Mutating a minibinder against a Rhodospirillales TIM-barrel domain-containing protein

Target, a TIM-barrel domain-containing protein from Rhodospirillales (possibly one domain of it): MTSLSSWRIVPRRNRLSRVSAAPQQFLTLSAPLQHDSLPPEVALLLPNQDGVRALIPALRTVTIKSNGPLGLGLFLADPFFVVDHRIDAIKQAGITWVTNLPSVTQYDDSIALQLSEVQFNLNRELERLASFKMAGFHIAVTVTDAAGSVEACRIDPEFLIVLPHVGDFGAGFPSFRQRGAAIDAIARATKEVQWTGGIYGLGTAIEAESESLWPDALDGLICRPQVYTQDPH

Starting binder: DIEKEFDKILKELDEAIDKLKKELKKDDDKDEKLLKKYQFLVLSRARAKYIKIFKKKISKKSLREFISKIRHVIDYIQR

Predicted starting complex, target first:
Amino acid sequence: MTSLSSWRIVPRRNRLSRVSAAPQQFLTLSAPLQHDSLPPEVALLLPNQDGVRALIPALRTVTIKSNGPLGLGLFLADPFFVVDHRIDAIKQAGITWVTNLPSVTQYDDSIALQLSEVQFNLNRELERLASFKMAGFHIAVTVTDAAGSVEACRIDPEFLIVLPHVGDFGAGFPSFRQRGAAIDAIARATKEVQWTGGIYGLGTAIEAESESLWPDALDGLICRPQVYTQDPH
Amino acid sequence: DIEKEFDKILKELDEAIDKLKKELKKDDDKDEKLLKKYQFLVLSRARAKYIKIFKKKISKKSLREFISKIRHVIDYIQR
């Protein structure tokens, strides 16, 4: 049984420069705790999910058809993940884009510090993304703040995905103004290092239909994940 | 009682981590299998701490499944 979620990519229409190379969606494993009240973006970080072990069987049991490039989100801080062991299966599934989704940088500072002690950090995610790039994949990097975005620029991704921290979901889905502040800070930081790729932010389906309300720095949205359902027809 | 069981599993994780950390300090610490076991326990502890933060938003069924999974890992490592 397939347990995947889809994160639709919505490029800004009035700015078709770099976003014309984006995938139509990223696929991730579905959050397994549907009866809980956790937002799906943070539920993907829950420890009761064996993402590495579950991913390849999920890809093998689903014929994924798309009218455009298809991306895969991976928890790339996982010490048991080996890029070379996964490349063929990912290519056979028709995947041409990879990102670190979910990202270890989404954890709140106290947990992130503990994980960093054993090198579960953004640097490991970037090393693995660089390996995918060397293998011929297009890459995007998921980041949560300006410091991480500057680090991400070192591997020259085609775009950044800006997600809130786990704690930002405490009172529900964070406001567009709150998410926009992080996007603006990242846009300033990446401009200072002369990186020219796209900046995509987390958004709702309603926000995707109201492009005039987007922060000026946004090149597109990555929509909140929905369970991927293979159409039987 | 599920709260006490969760705190007990966290304590058992800390003990297992300390034991493996001592084994890794010996001169034959190039054992990649032992290092991966250590990293897996540290990840499990971080996951348990994450679950503890959000326990009010997670069902008791899901918490029991998590505790069972962690207990199996500890038992496997300690054999």
């Amino acid at each position: 049984m397939t347990s995947l979620s889809s994160w639709r990519i919505v490029p800004r229409r009035n700015r078709l420069s770099r976003v014309s190379a984006a995938p139509q969606q990223f696929l991730t494993l579905s959050a397994p705790l549907q009866h809980d009240s956790l937002p799906p973006e943070v539920a993907l970080l829950l420890p009761n999910q064996d993402g590495v072990r579950a991913l390849i069987p999920a890809l093998r049991t689903v014929t994924i058809k798309s009218n455009g490039p298809l991306g895969l989100g991976l928890f790339l801080a996982d010490p048991f993940f080996v890029v070379d062991h996964r490349i063929d299966a990912i290519k056979q599934a028709g995947i041409t884009w990879v990102t670190n989704l979910p990202s270890v940088t989404q954890y709140d500072d106290s947990i992130a510090l503990q994980l960093s002690e054993v090198q579960f950090n953004l640097n490991r995610e970037l090393e693995r993304l660089a390996s995918f790039k060397m293998a011929g994949f297009h890459i995007a990097v998921t980041v949560t703040d300006a410091a991480g975005s500057v680090e991400a620029c070192r591997i020259d991704p085609e775009f950044l995905i800006v997600l809130p921290h786990v704690g930002d979901f405490g009172a529900g889905f964070p406001s567009f103004r709150q998410r926009g502040a992080a996007i603006d800070a990242i846009a300033r930081a990446t401009k200072e290092v002369q990186w020219t790729g796209g900046i995509y932010g987390l958004g709702t389906a309603i926000e995707a239909e109201s492009e005039s309300l987007w922060p000026d720095a946004l090149d597109g949205l990555i929509c909140r994940p929905q369970v991927y359902t293979q159409d039987p027809h | 009682d599920i709260e006490k069981e969760f705190d007990k599993i966290l304590k058992e994780l800390d003990e297992a981590i300390d034991k493996l950390k001592k084994e890794l300090k010996k001169d034959d610490d190039k054992d990649e299998k032992l290092l991966k076991k250590y990293q897996f326990l540290v990840l499990s502890r971080a996951r348990a701490k994450y679950i503890k933060i959000f326990k009010k938003k997670i069902s008791k069924k899901s918490l029991r499944e998590f505790i069972s999974k962690i207990r199996h890992v500890i038992d496997y490592i300690q054999r």

Every structure and every effect on binding here is a computer prediction, not a measurement.

1. The binder receives R47Q+K49R+I58M. R47 lies against target P47, K49 hydrogen-bonds to target Q114, and loop residue I58 touches target L38. Modeling suggests that the binder gains affinity, and this variant becomes the template. Each new residue keeps its partner, while binder Q39 adds target F120 and binder K57 bonds to the target G170 backbone. The fit may be subtly better, but no single mutation can be credited.

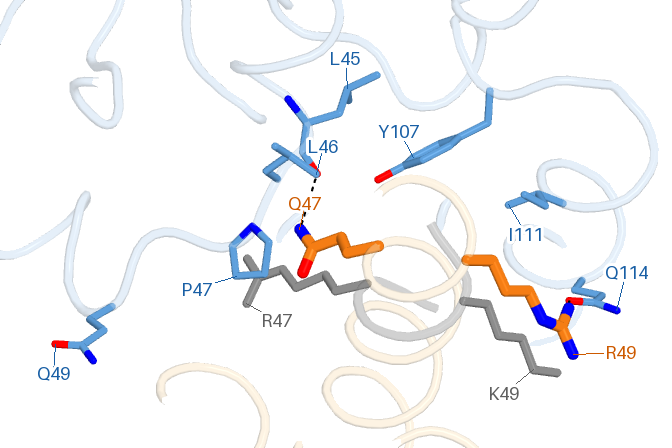
R47Q and K49R near target P47 and Q114, with old side chains gray, new ones orange and target residues blue. Only one of the repeated predictions is pictured each time, with dashes for its possible hydrogen bonds; the text follows the consensus of the predictions, so the two can differ.

2. Q47L+I51Y changes helix 2 residues resting on target P47 and L46, respectively. Predicted affinity goes down sharply. The model cannot place this variant reliably on the target. Tyrosine may be too bulky at 51, or position 47 may need a polar tip.

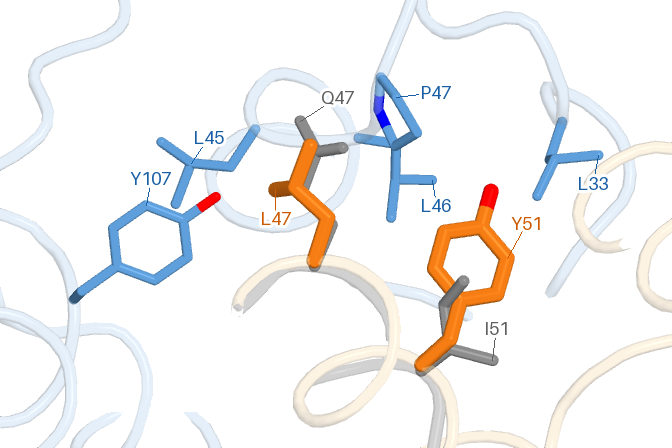
Q47L and I51Y beside target L46 and P47.

3. In K36E+F54S+H72Y, K36 touches target F80, F54 covers target L38 and V42, and H72 has no regular partner. The template is by far the better predicted binder of the two. The variant has no dependable binding position, plausibly because small, polar serine leaves a hydrophobic patch uncovered.

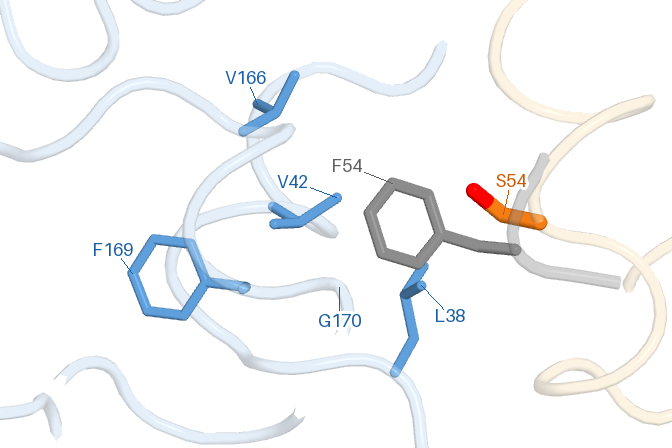
F54S with target L38, V42 and V166.

4. The trial is Q39R+I51Y+F54V+K69R. Q39 meets target P79, V118 and F120 and bonds to the V118 backbone. I51 touches target L46, F54 covers target L38 and V42, and K69 grazes target P47 and Q49. Modeling suggests a large loss of affinity, and no credible complex emerges. I51Y and a smaller residue at 54 both recur from earlier losses, making them suspects.

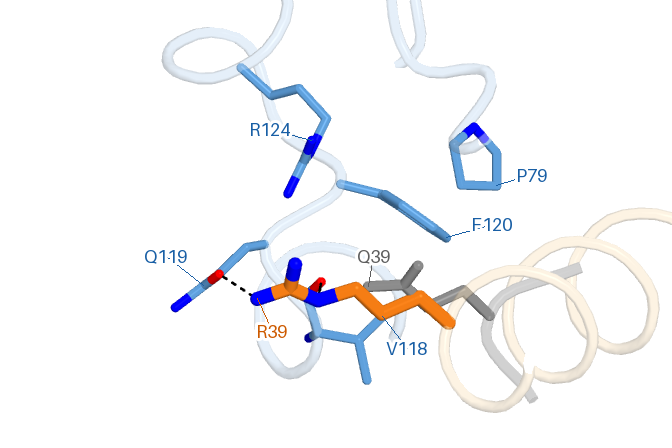
Q39R near target P79, V118 and F120.

5. K36Y+L43Y alters helix 2, where K36 touches target F80 and L43 sits against target F75, L115 and F120. Predicted affinity goes up, and both mutations enter the template. Y43 contacts target F75, P79 and F120, while Y36 only brushes F80. An aromatic ring probably suits this patch of rings, though L43Y is not tested alone.

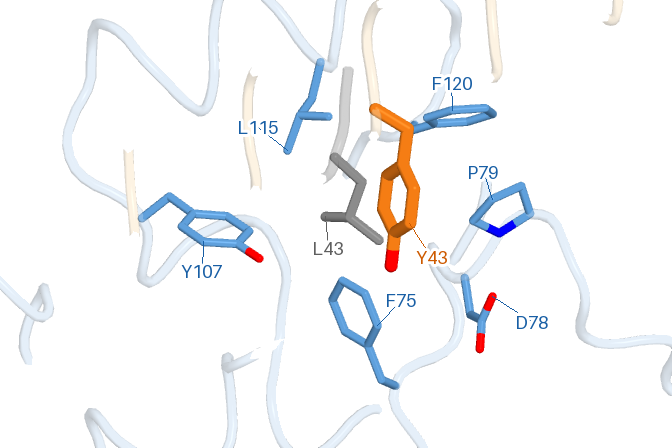
L43Y among target F75, P79, L115 and F120.

6. Next is Y50M+S62F. Y50 nestles among target V42, L45, L46, Y107, I111 and V166 and bonds to the V42 backbone, while S62 touches target L33. Neither design is clearly the better predicted binder, so the template stays. M50 keeps the pocket contacts apart from I111 and the hydrogen bond, and F62 reaches target L46. Hydrophobic filling may matter more than the hydroxyl, unless F62 offsets a loss.

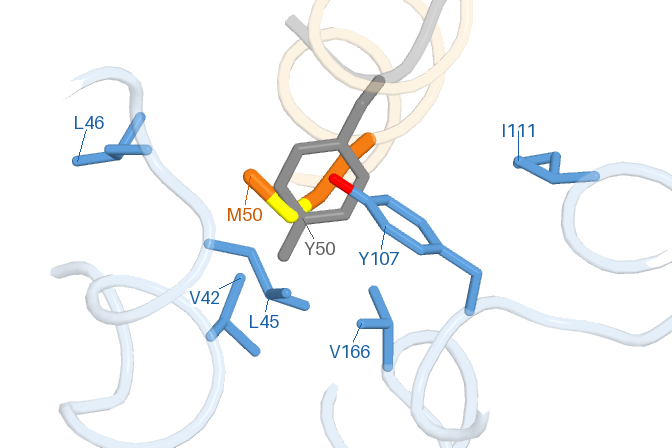
Y50M surrounded by target V42, L45, L46, Y107, I111 and V166.

7. In Q39T+K57F+S62D, Q39 touches target V118 and F120, K57 lies on target L38 with a backbone bond to S37, and S62 touches target L33. The binder loses much of its modeled affinity. T39 misses target F120, F57 lacks the bond to S37, and D62 stays on L33. Binder Y43 also loses target P79. These losses may add up.

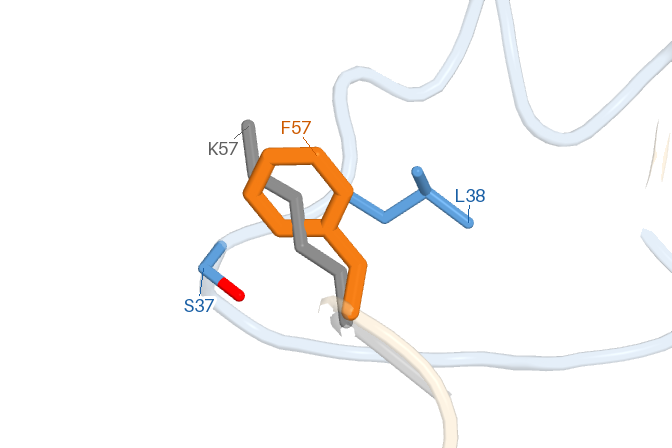
K57F beside target S37 and L38.

8. The mutations are Y38V+Q47Y+R49W+F66K. Y38 touches target V118, Q47 touches target P47, R49 bonds to target Q114, and F66 covers target L33, L46 and P47. Predicted affinity falls steeply, with no trustworthy placement. Lysine against a hydrophobic surface and added bulk at 47 and 49 are all plausible causes.

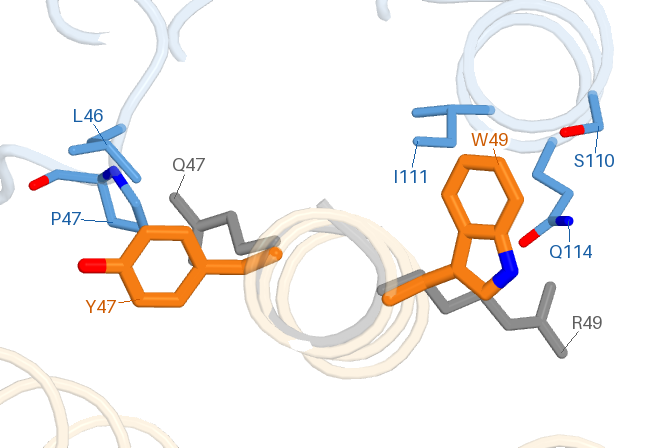
R49W and Q47Y near target Q114 and P47, with the variant overlaid on the template's pose.

9. Q39E+Y50E replaces the glutamine on target V118 and F120 and the tyrosine in the pocket around target L45 and Y107. Of the two designs, the template is predicted to bind far better. The variant's position is uncertain, probably because burying a carboxylate among nonpolar side chains is costly.

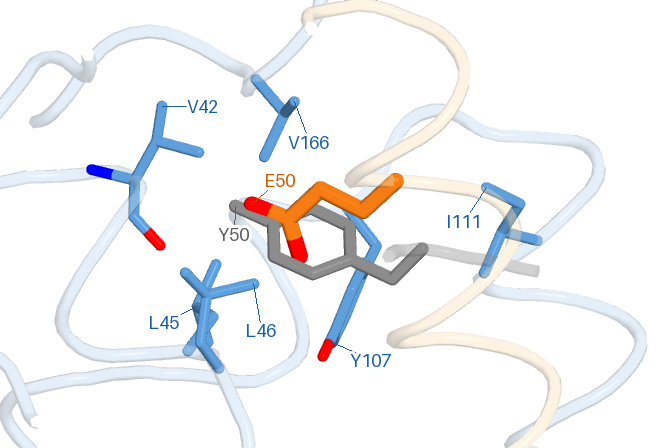
Y50E with target L45, L46, Y107 and I111.

10. Among the sites of D29F+A48L+K61E+S62D, only S62 regularly touches the target, at L33. Modeling suggests a gain in affinity, and the full set joins the template. At the start of helix 3, E61 hydrogen-bonds to target H35, and D62 bonds to the backbone of target Q34 and H35. F29 and L48 have no regular partners. The acidic pair likely anchors this target loop, although S62D is also part of the loss in trial 7.

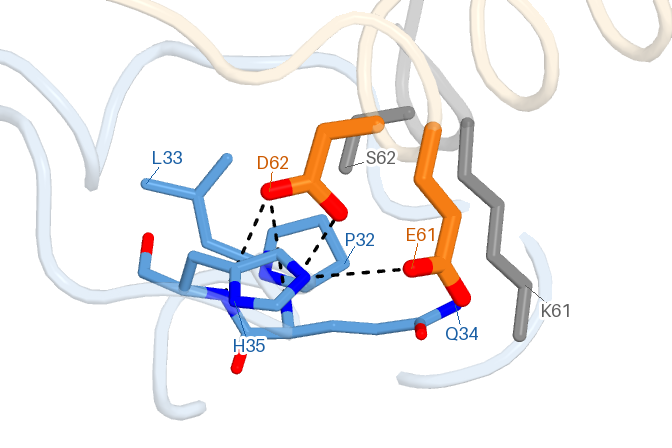
S62D and K61E along target L33, Q34 and H35.

11. In Y43V+Y50R+K57E+F66Y, Y43 spans target F75, D78, P79, F80 and F120, and Y50 fills its pocket. K57 holds target S37 and L38, and F66 covers target P32, L33, L46 and P47. Predicted affinity drops greatly, and the model settles on no convincing complex. Shrinking residue 43 and charging residue 50 probably weaken both hydrophobic anchors.

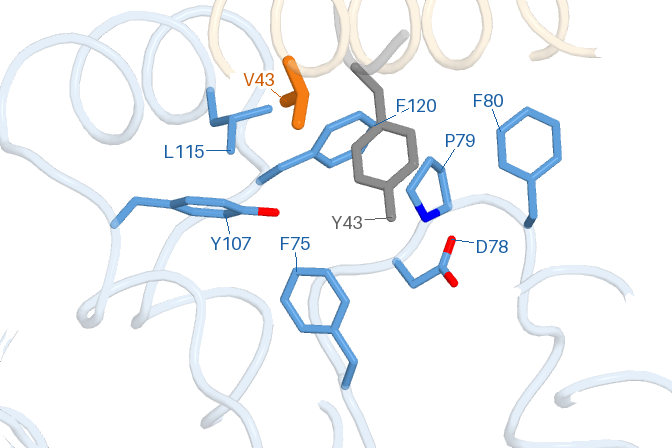
Y43V near target F75, P79 and F120, with the variant superimposed on the template's pose.

12. In K25E+Q39A+I51T, K25 has no regular partner, Q39 touches target V118 and F120, and I51 touches target P47. The template is much the stronger predicted binder. A39 keeps both neighbors, T51 shifts to target L46, and binder S59 and D62 lose their hold on target H35. Smaller side chains may loosen the fit, but the contacts hardly explain so large a drop.

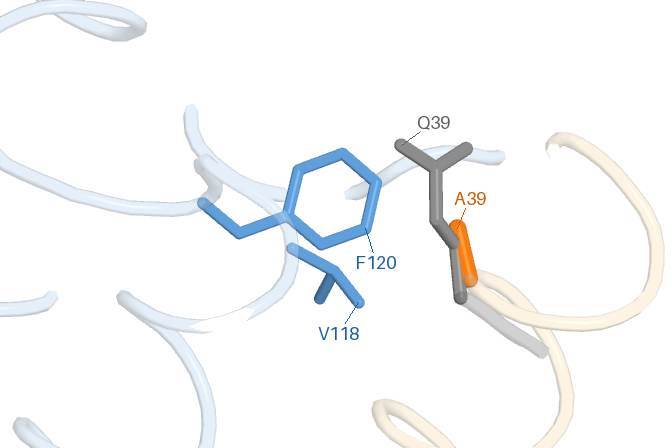
Q39A beside target V118 and F120.

13. K57F+I67L changes the lysine on target S37 and L38 and a helix 3 residue without a regular partner. Modeling suggests that the binder loses affinity, so the template stays. F57 keeps both partners, but binder Y43 loses target D78 and F80, and binder F66 loses target P32, while other contacts form. K57F also appears in trial 7, so lysine may suit this spot better.

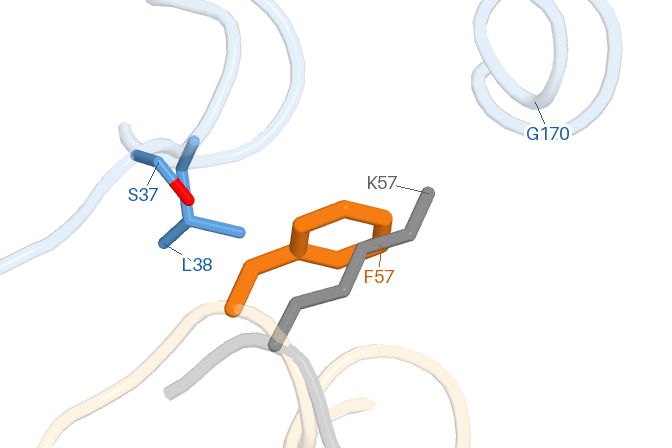
K57F near target S37, L38 and G170.

14. K69F+H72R replaces K69, which forms a salt bridge with target D50, and H72, which has no regular partner. Predicted affinity stays about the same, and the template is kept. F69 lies along target P47, N48 and Q49, and R72 hydrogen-bonds to Q49. These contacts may compensate for the missing salt bridge.

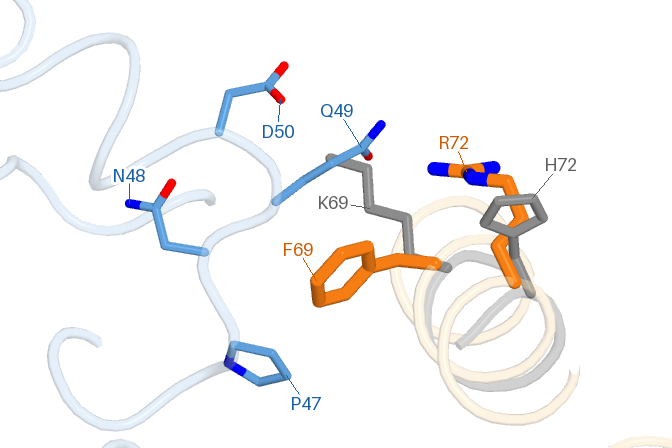
K69F and H72R by target P47, N48, Q49 and D50.

15. In Y43G+E65L+F66W, Y43 covers the patch around target F75 and F120, E65 bonds to target Q34, and F66 sits between target L33 and P47. The better predicted binder is the template, by a wide margin. The variant cannot be placed with any certainty. Glycine removes the ring and tends to destabilize helices, while tryptophan may crowd its site.

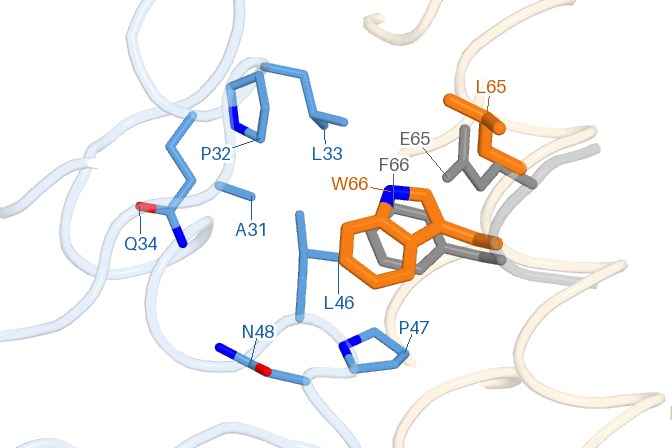
F66W and E65L near target L33, Q34, L46 and P47.

16. The trial is F40Y+V42L+Y50F+I53M. F40 touches target P79 and F80, binder V42 touches target V118, Y50 fills its pocket, and I53 skims target D108 and I111. Modeled affinity suffers a large loss. Most partners remain, but F50 cannot bond to the target V42 backbone, and binder Y43 loses target D78, P79 and F80. M50 also lacks that bond in trial 6, so displacement of Y43 may matter more.

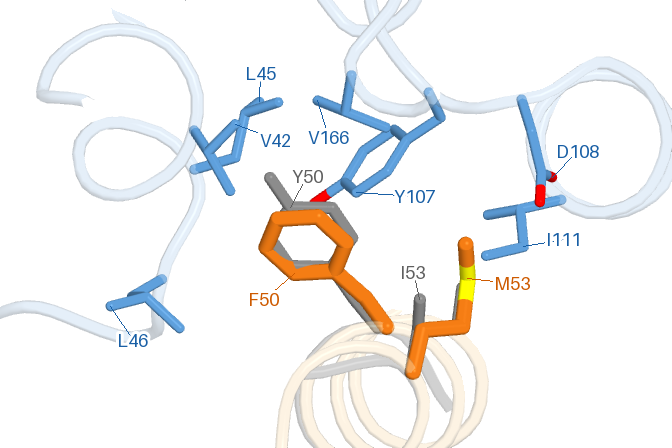
Y50F and I53M with target V42, Y107, D108 and I111.

17. In F54L+D62S, F54 covers target L38 and V42, and D62 bonds to the backbone of target Q34 and H35. Predicted affinity goes down. L54 keeps both partners, while S62 trades the backbone bonds for one to target D36. Binder Y43 and Y50 also shed contacts. This fits a role for aspartate on that loop, though the smaller residue at 54 may contribute.

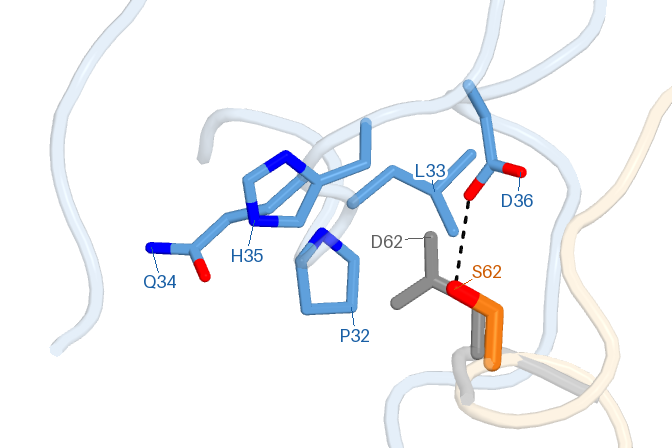
D62S beside target Q34, H35 and D36.

18. In Q47K+R49H+Y50K+V73A, Q47 touches target P47, R49 bonds to target Q114, Y50 fills its pocket, and V73 touches target F80. The template is predicted to be the far better binder. No reliable complex forms in the model, and a charge in the hydrophobic pocket is again the likeliest cause.

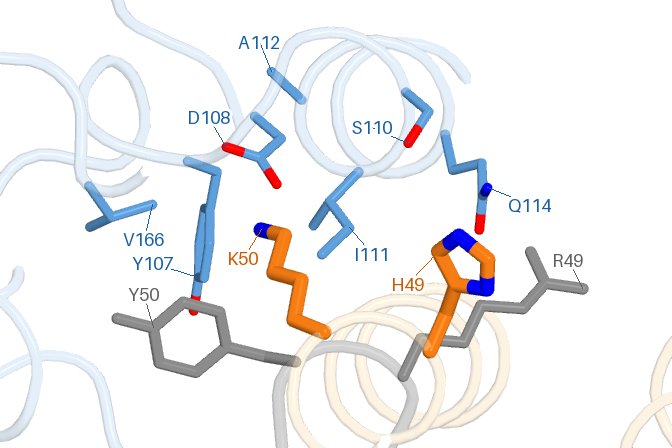
Y50K and R49H near target Y107, I111 and Q114, with the variant overlaid on the template's pose.

The best design is the template from trial 10, carrying D29F+K36Y+L43Y+R47Q+A48L+K49R+I58M+K61E+S62D. It has a confidently modeled interface and is predicted to bind far better than the starting binder.

Final binder: DIEKEFDKILKELDEAIDKLKKELKKDDFKDEKLLYKYQFLVYSRAQLRYIKIFKKKMSKEDLREFISKIRHVIDYIQR

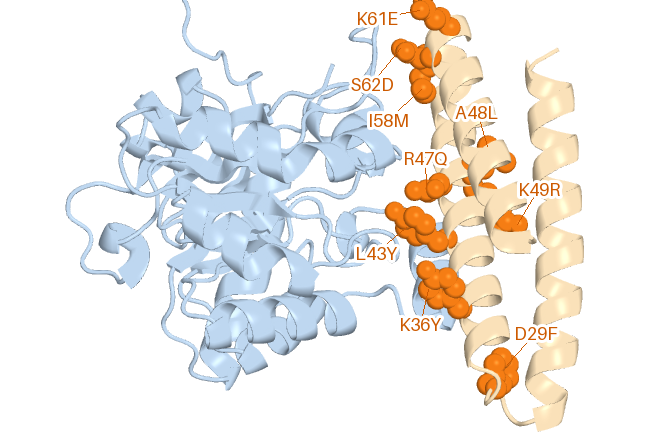
The final complex, with the target pale blue, the binder pale orange and side chains that differ from the start as orange spheres.

The predictions favor a hydrophobic core with polar edges, though every inference rests on combined mutations. Binder position 50 wants a large uncharged side chain in the pocket of target V42, L45, L46, Y107, I111 and V166: tyrosine, or possibly methionine. Tyrosine is favored at 43 against target F75, P79 and F120, phenylalanine at 54 over target L38 and V42, and phenylalanine at 66 against target L33, L46 and P47.

Around that core, the models favor binder Q39 by target V118 and F120, Q47 and I51 on target P47, R49 bonding to target Q114, and K57 by target S37 and L38. Acidic residues at 61 and 62 appear to suit target Q34 and H35, while 69 and 72 seem more tolerant. The predictions argue against charge at 50, smaller side chains at 43 or 54, tyrosine at 51 and phenylalanine at 57.